# Editing a minibinder against a Ruminococcus GCN5 family acetyltransferase

Target sequence: MLYRKADISDLSAVSELIASAVEEMERNDIHQWDSIYPADTDLRADIESGTMTVGIKDDDIVVIYVINKIFDEQYRNGNLQYPDSDFRVIHRLCVAPKYQHKGIAKKTLTHIEDELRRNSIDTVRLDVFTKNPFALSLYRSNGYTEVGTAHWRKGSFLLMEKHL

Starting binder, 77 residues: SPRLAELRRLFERLAEEGRVVPQRIRLPSGRELTMYYPVDPDPEIVRLMEEVYRREIGRSGLSPEDKEEIMRRFRQR

The two are predicted to dock like this:
Amino acid sequence: MLYRKADISDLSAVSELIASAVEEMERNDIHQWDSIYPADTDLRADIESGTMTVGIKDDDIVVIYVINKIFDEQYRNGNLQYPDSDFRVIHRLCVAPKYQHKGIAKKTLTHIEDELRRNSIDTVRLDVFTKNPFALSLYRSNGYTEVGTAHWRKGSFLLMEKHL
Amino acid sequence: SPRLAELRRLFERLAEEGRVVPQRIRLPSGRELTMYYPVDPDPEIVRLMEEVYRREIGRSGLSPEDKEEIMRRFRQR
Repeated sequence: MLYRKADISDLSAVSELIASAVEEMERNDIHQWDSIYPADTDLRADIESGTMTVGIKDDDIVVIYVINKIFDEQYRNGNLQYPDSDFRVIHRLCVAPKYQHKGIAKKTLTHIEDELRRNSIDTVRLDVFTKNPFALSLYRSNGYTEVGTAHWRKGSFLLMEKHL
Repeated sequence: SPRLAELRRLFERLAEEGRVVPQRIRLPSGRELTMYYPVDPDPEIVRLMEEVYRREIGRSGLSPEDKEEIMRRFRQR
């Protein structure tokens, strides 16, 4: 698995990966993403800001994620355990459906955490849709703990935090 | 607008019933707005949210930045 920063030439493949993931989630009755979010404009902004990473296997983009410091003000409603830490937020971690259930999400999460540790980042934060059991299982089994709840267009999300 | 007022009263009732959560936000101009979010997935509530926010951004007195922030918050998840 090769991880590299996305560039704008990746946008079409990234958009196709997201579209296929939306279809797969719908087949599993997970109504998390749709045509409103994540939009192509969101994906383009992630790429242009240099915050999106792609994971490559056999010349295919098989996973994407975004790392930045951006979090919604609803995170302030949470009971953060490490409020003054150097932190990063994981957004839009997504494995292409045909590569799912092969441990790629966990491998990618490990890769992210190891890179953040090497850069002396103390804390990881994220939000997880409460109706997405696969994402909940991933983060809970990897030491993420619930620190609050947020509410957005699709319903309720858990705010989660991990000290590295 | 009478329709916007009606929709806001509906969302207030939904909040009393525990079906939506109100969040008071401050727009870039300093103006305040209450946004409502569903507790559980509900396509009808989302359709009504979209109508509320379309009508909000059609009002006079909102800056382009305020309108953009309202739609950003609606669309961010």

The site centers on the target's stretch from His151 to Phe157, with Ile36, Asp72 to Gln74, Asp127 and Lys131 nearby. The binder meets it with two strands, the loop after them, its second and third helices, and its C-terminus.

All structures and outcomes here are computed by a structural model, plausible but untested by experiment. Each candidate is made from the best design so far, the incumbent, and compared with it.

## Gln76 to Asn

Binder Gln76, in the third helix, hydrogen bonds to target Asp72 and rests against Trp152. With Asn, the ranking is essentially unchanged, and Gln stays. The shorter amide keeps the hydrogen bond but leaves Trp152, suggesting that this packing is dispensable.

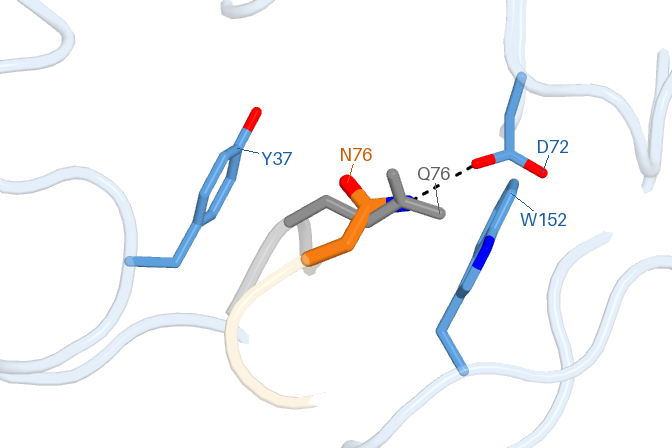
Gln76 to Asn, with the old side chain gray, the new one orange, and target Tyr37, Asp72 and Trp152 blue. Here and below, any dashes link polar atoms that lie close in one sampled model; some don't hold up in repeat predictions, and the text doesn't count them.

## Gln76 to Arg

The same amide, beside target Asp72 and Trp152, now becomes a long cation. This candidate ranks lower. Arg forms salt bridges with target Asp72 and Glu73, but binder Val39 loses its backbone pairing with target Ser156, and binder Arg77 approaches the like-charged target Arg92. These shifts may outweigh the new bridges.

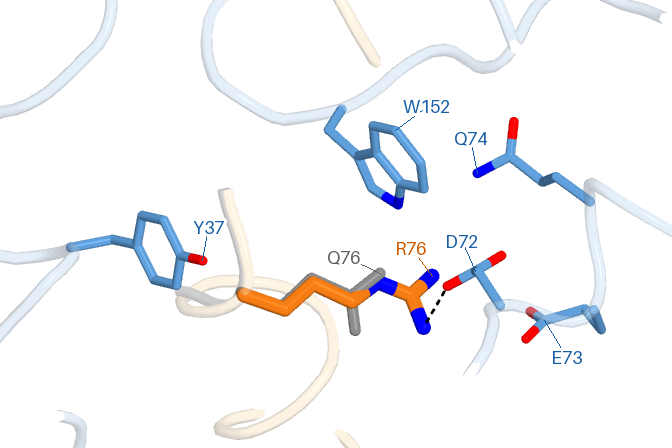
Gln76 to Arg near target Asp72, Glu73 and Trp152.

## Tyr37 to Phe

On the binder's second strand, Tyr37 lies against target His151 and Trp152. Phe makes no appreciable difference to the ranking and is not kept. It touches both residues, so the hydroxyl seems to add little.

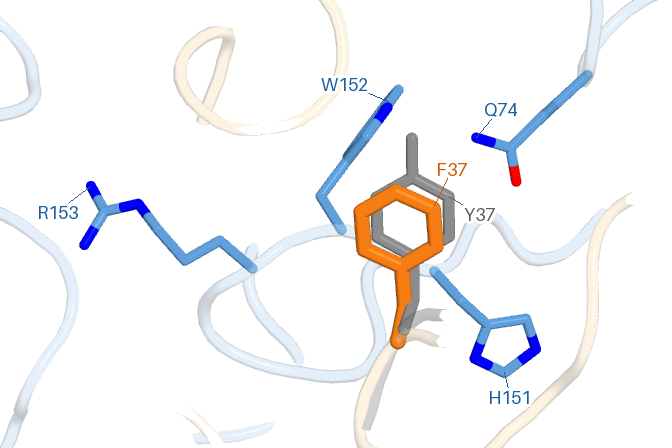
Tyr37 to Phe beside target His151 and Trp152.

## Tyr37 to Ser

Ser removes the ring that meets target His151 and Trp152. The result is a predicted loss. Ser still touches both and hydrogen bonds to the His151 backbone, but the Val39 pairing with target Ser156 disappears. A ring's broad surface probably seats this strand better.

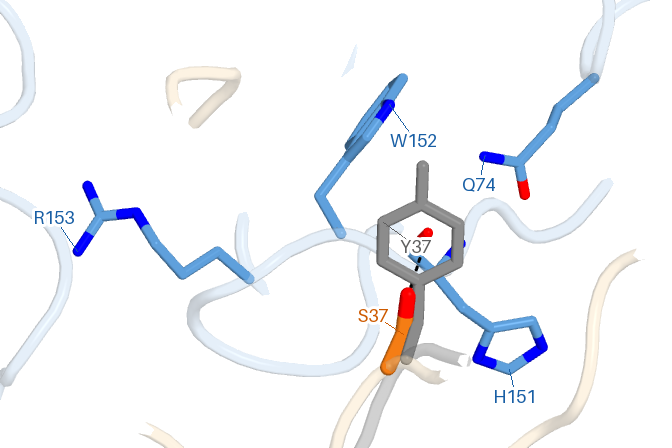
Tyr37 to Ser beside target His151 and Trp152.

## Gln23 to Met

Binder Gln23, on the first strand, only grazes target Gln74. Substituting Met is predicted to diminish binding. Met makes fuller contact with Gln74, but a nonpolar side chain may be a poor match for this polar patch.

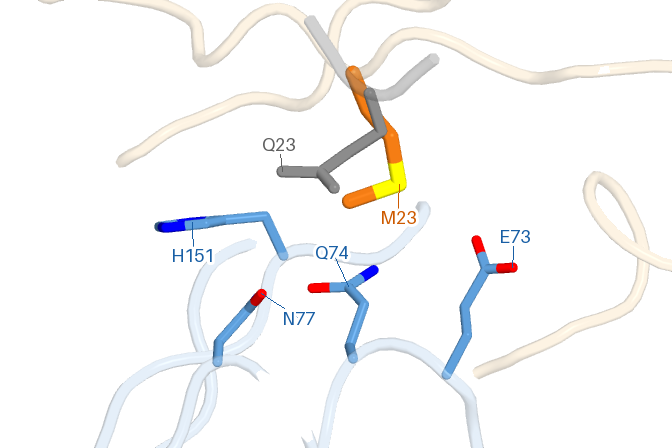
Gln23 to Met near target Glu73 and Gln74.

## Gln23 to His

His takes the same position at the edge of target Gln74. The candidate ranks higher and becomes the incumbent. The imidazole lies against target Glu73 and Gln74 and hydrogen bonds to Glu73, apparently combining close packing with the polarity that Met lacks.

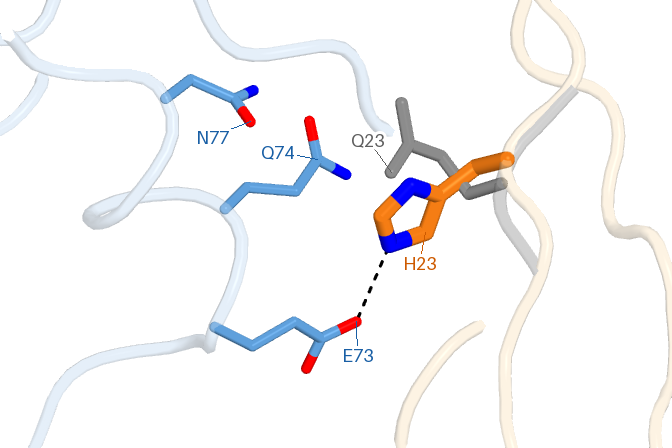
Gln23 to His near target Glu73 and Gln74.

## Val46 to Glu

In the binder's second helix, Val46 touches target Arg153. Glu brings a predicted gain and is carried forward. It forms a salt bridge with target Lys154, while binder Met49 settles against Arg153 and binder Phe74 against target Ile36. An acid plausibly suits this basic loop, though the added packing may also contribute.

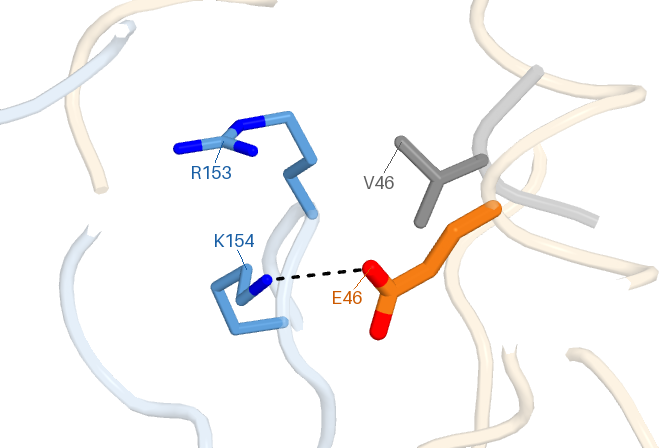
Val46 to Glu beside target Arg153 and Lys154.

## Glu46 to Arg and Arg73 to Met

Both binder residues make salt bridges, Glu46 with target Lys154 and third-helix Arg73 with target Glu73. The pair of edits ranks far lower. Arg46 puts positive charge beside Lys154, and Met73 hardly reaches Glu73. Repulsion and lost charge pairing are likely causes, but their shares cannot be separated.

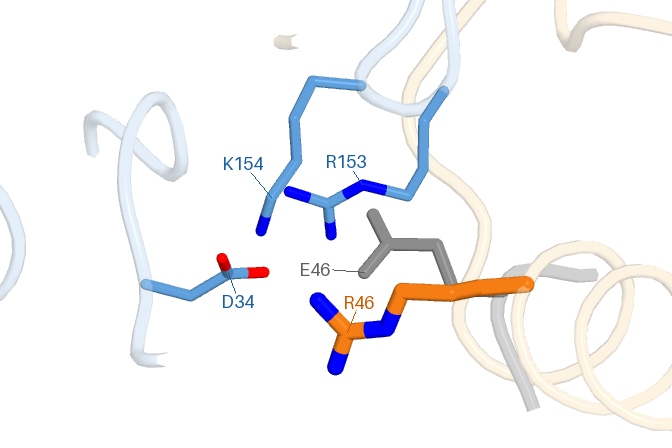
Glu46 to Arg near target Asp34, Arg153 and Lys154.

## Glu46 to Trp and Met49 to Trp

Large rings replace two second-helix residues, Glu46 at target Lys154 and Met49 at target Arg153. Predicted binding falls. Trp46 touches target His31 and Lys154 and hydrogen bonds to the Arg153 backbone, while Trp49 stays on Arg153. The added bulk may not repay the lost salt bridge.

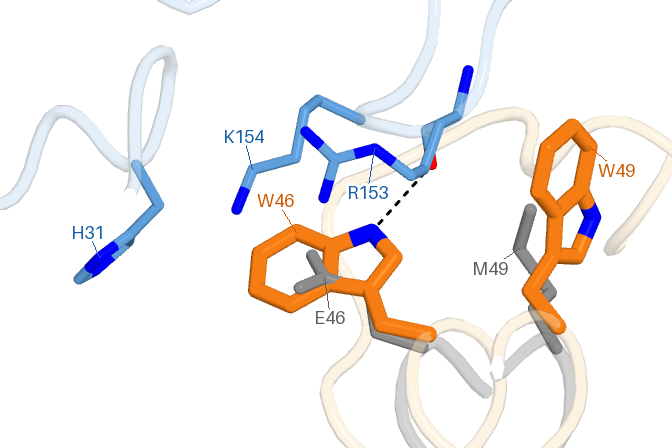
Glu46 to Trp and Met49 to Trp near target His31, Arg153 and Lys154.

## Arg75 to Phe

Binder Arg75, in the third helix, leans on target Ile36. With Phe here, the design ranks lower. The ring also rests on Ile36, so the contacts do not explain the loss.

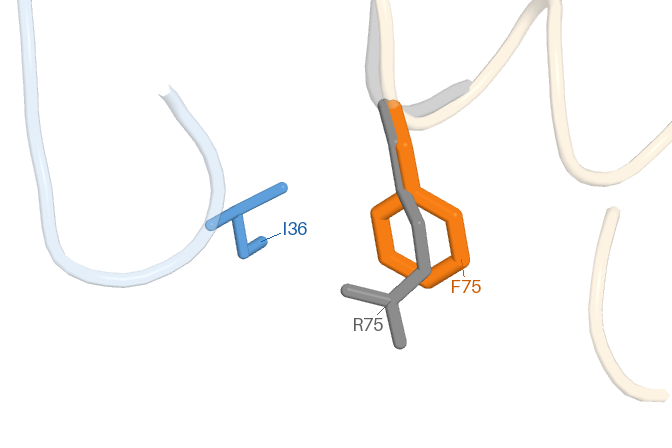
Arg75 to Phe beside target Ile36.

## Glu46 to Pro and Arg75 to Ala

These edits replace the binder's partners for target Lys154 and Ile36, respectively. Together they give a predicted loss. Pro46 touches target Arg153 instead, Ala75 only brushes Ile36, and binder Met49 and Phe74 lose their packing on the target. Proline may disturb the helix, although either edit could be responsible.

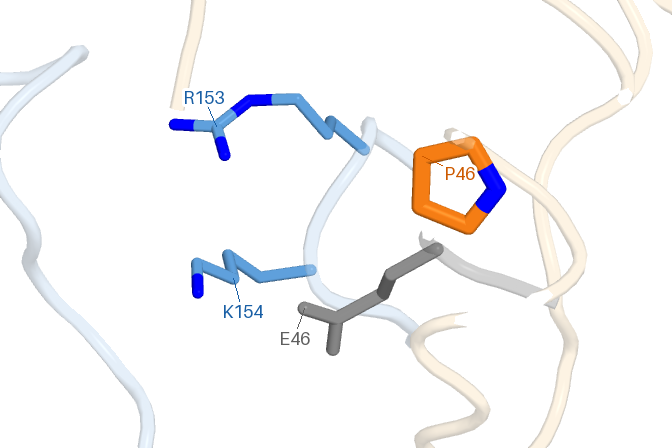
Glu46 to Pro beside target Arg153 and Lys154.

## Pro41 to Met and Arg54 to Leu

Binder Pro41, in the loop after the strands, touches target Phe129 and Lys131; Arg54, in the second helix, has no persistent target contact. The combination is predicted to boost binding and becomes the incumbent.

Met41 lies along target Lys154, and binder Pro38 gains contact with Gly155. Glu46 loses its bridge to Lys154, so that bridge is evidently not essential. Leu54 remains clear of the target. The new packing may explain the gain, but neither edit is tested alone.

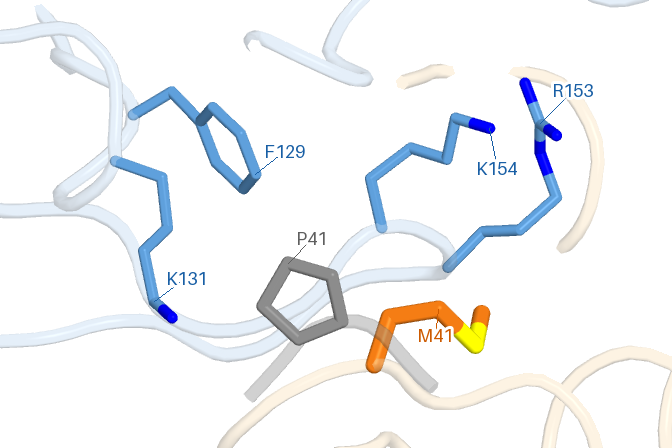
Pro41 to Met among target Phe129, Lys131 and Lys154.

## Phe74 to Trp and Arg77 to Lys

Binder Phe74, in the third helix, contacts target Ile36 and Arg153. Terminal Arg77 forms a salt bridge with target Asp127, rests on Trp152 and Phe157, and makes a backbone hydrogen bond to Arg153. The candidate ranks level with the incumbent, which stays.

Trp74 keeps the contacts of Phe. Lys77 retains Asp127 and Trp152 but lets go of Phe157 and Arg153. Preserving the ring and the charge may be enough, unless the edits offset each other.

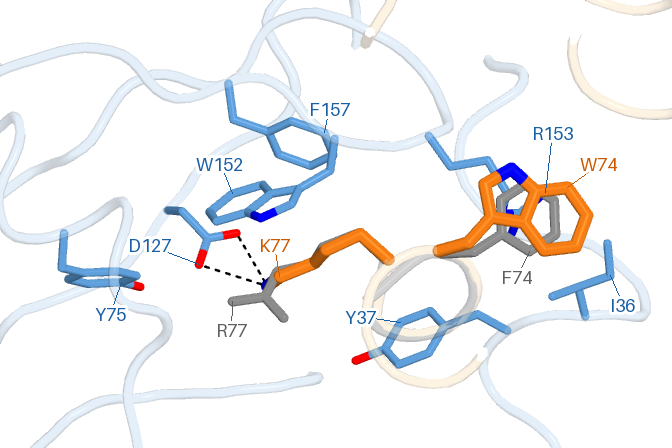
Phe74 to Trp and Arg77 to Lys with target Ile36, Asp127, Trp152, Arg153 and Phe157.

## Met49 to Arg and Arg73 to Gln

Binder Met49 rests on target Arg153, and binder Arg73 pairs with target Glu73. A large predicted loss follows these edits. Arg49 scarcely meets Arg153, Gln73 makes no lasting contact, and binder Phe74 comes away from Ile36 and Arg153. Like charges at Arg153 and the missing salt bridge could both contribute.

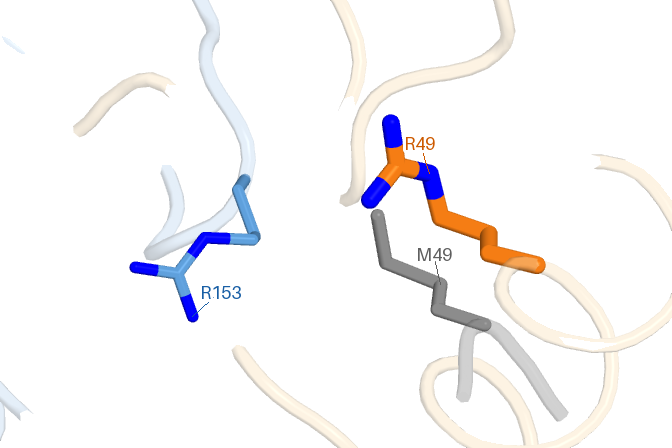
Met49 to Arg beside target Arg153.

## Val21 to Asn and Tyr37 to Gln

On the binder's strands, Val21 and Tyr37 both touch target His151, and Tyr37 also meets Trp152. With amides at both positions, the design ranks far lower. The model cannot place the binder reliably, so no new contacts can be read. Losing nonpolar surface from both strands is a plausible cause.

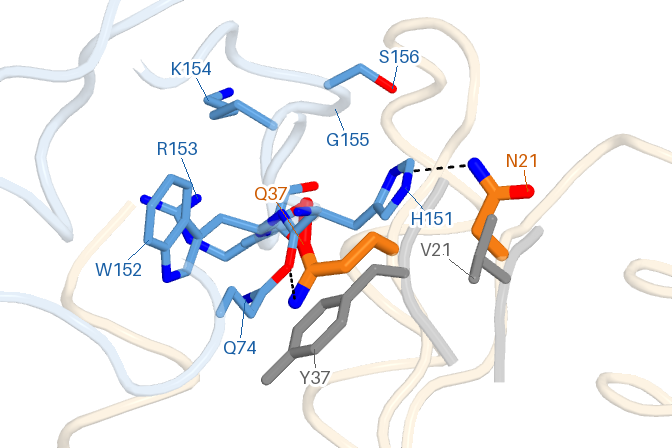
Val21 to Asn and Tyr37 to Gln near target His151 and Trp152.

## Arg77 to Ala

Ala truncates the binder's terminal residue, which engages target Asp127, Trp152, Arg153 and Phe157. Predicted binding drops sharply. Ala77 gives up all those contacts and touches target Tyr37 instead. Given the tolerance for Lys alongside Trp74, a long, positive side chain appears to be what matters.

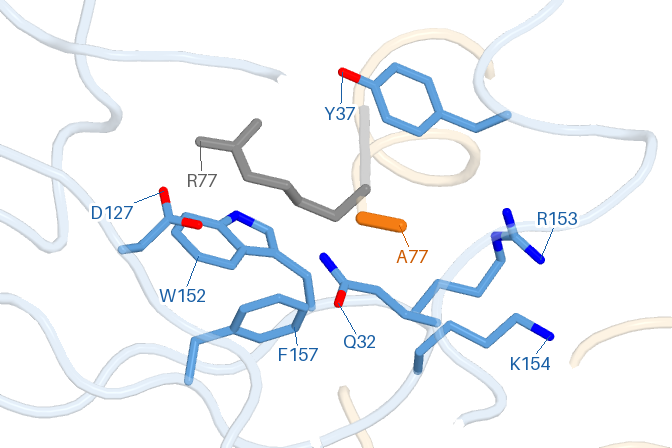
Arg77 to Ala with target Tyr37, Asp127, Trp152 and Phe157.

## The best design

Final binder sequence: SPRLAELRRLFERLAEEGRVVPHRIRLPSGRELTMYYPVDMDPEIERLMEEVYLREIGRSGLSPEDKEEIMRRFRQR

This design carries Gln23 to His, Pro41 to Met, Val46 to Glu and Arg54 to Leu. It ranks far higher than the start, with a confidently predicted interface.

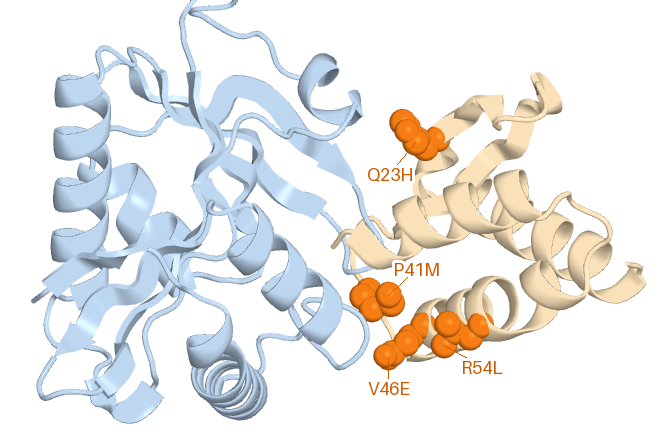
The final complex, with the target pale blue, the binder pale orange and the changed side chains as orange spheres.

## What the predictions favor for this target

The clearest preference is a long cation at binder position 77, reaching target Asp127 and lying against Trp152. Position 37 favors an aromatic ring on target His151 and Trp152, with Val21 alongside. Binder Val39 pairs its backbone with target Ser156, and binder Asp40 bridges to Lys131.

Target Glu73 suits His at binder position 23 and probably Arg at 73; both candidates that replace this Arg rank far lower, though each carries another edit. Around target Arg153 and Lys154, the predictions favor Glu46 and uncharged packing from Met41, Met49 and a ring at 74, with Met41 supported only together with Leu54. Position 76 accepts either amide at target Asp72, and Arg is the preferred residue tried at 75.

The predictions argue against Ala at 77, Ser at 37, Met at 23, Phe at 75 and Arg at 76. Paired edits also caution against positive charge at 46 or 49, Trp at both, Pro at 46, and amides at 21 and 37 together. New contacts alone are a poor guide, since several lower-ranking candidates gain them.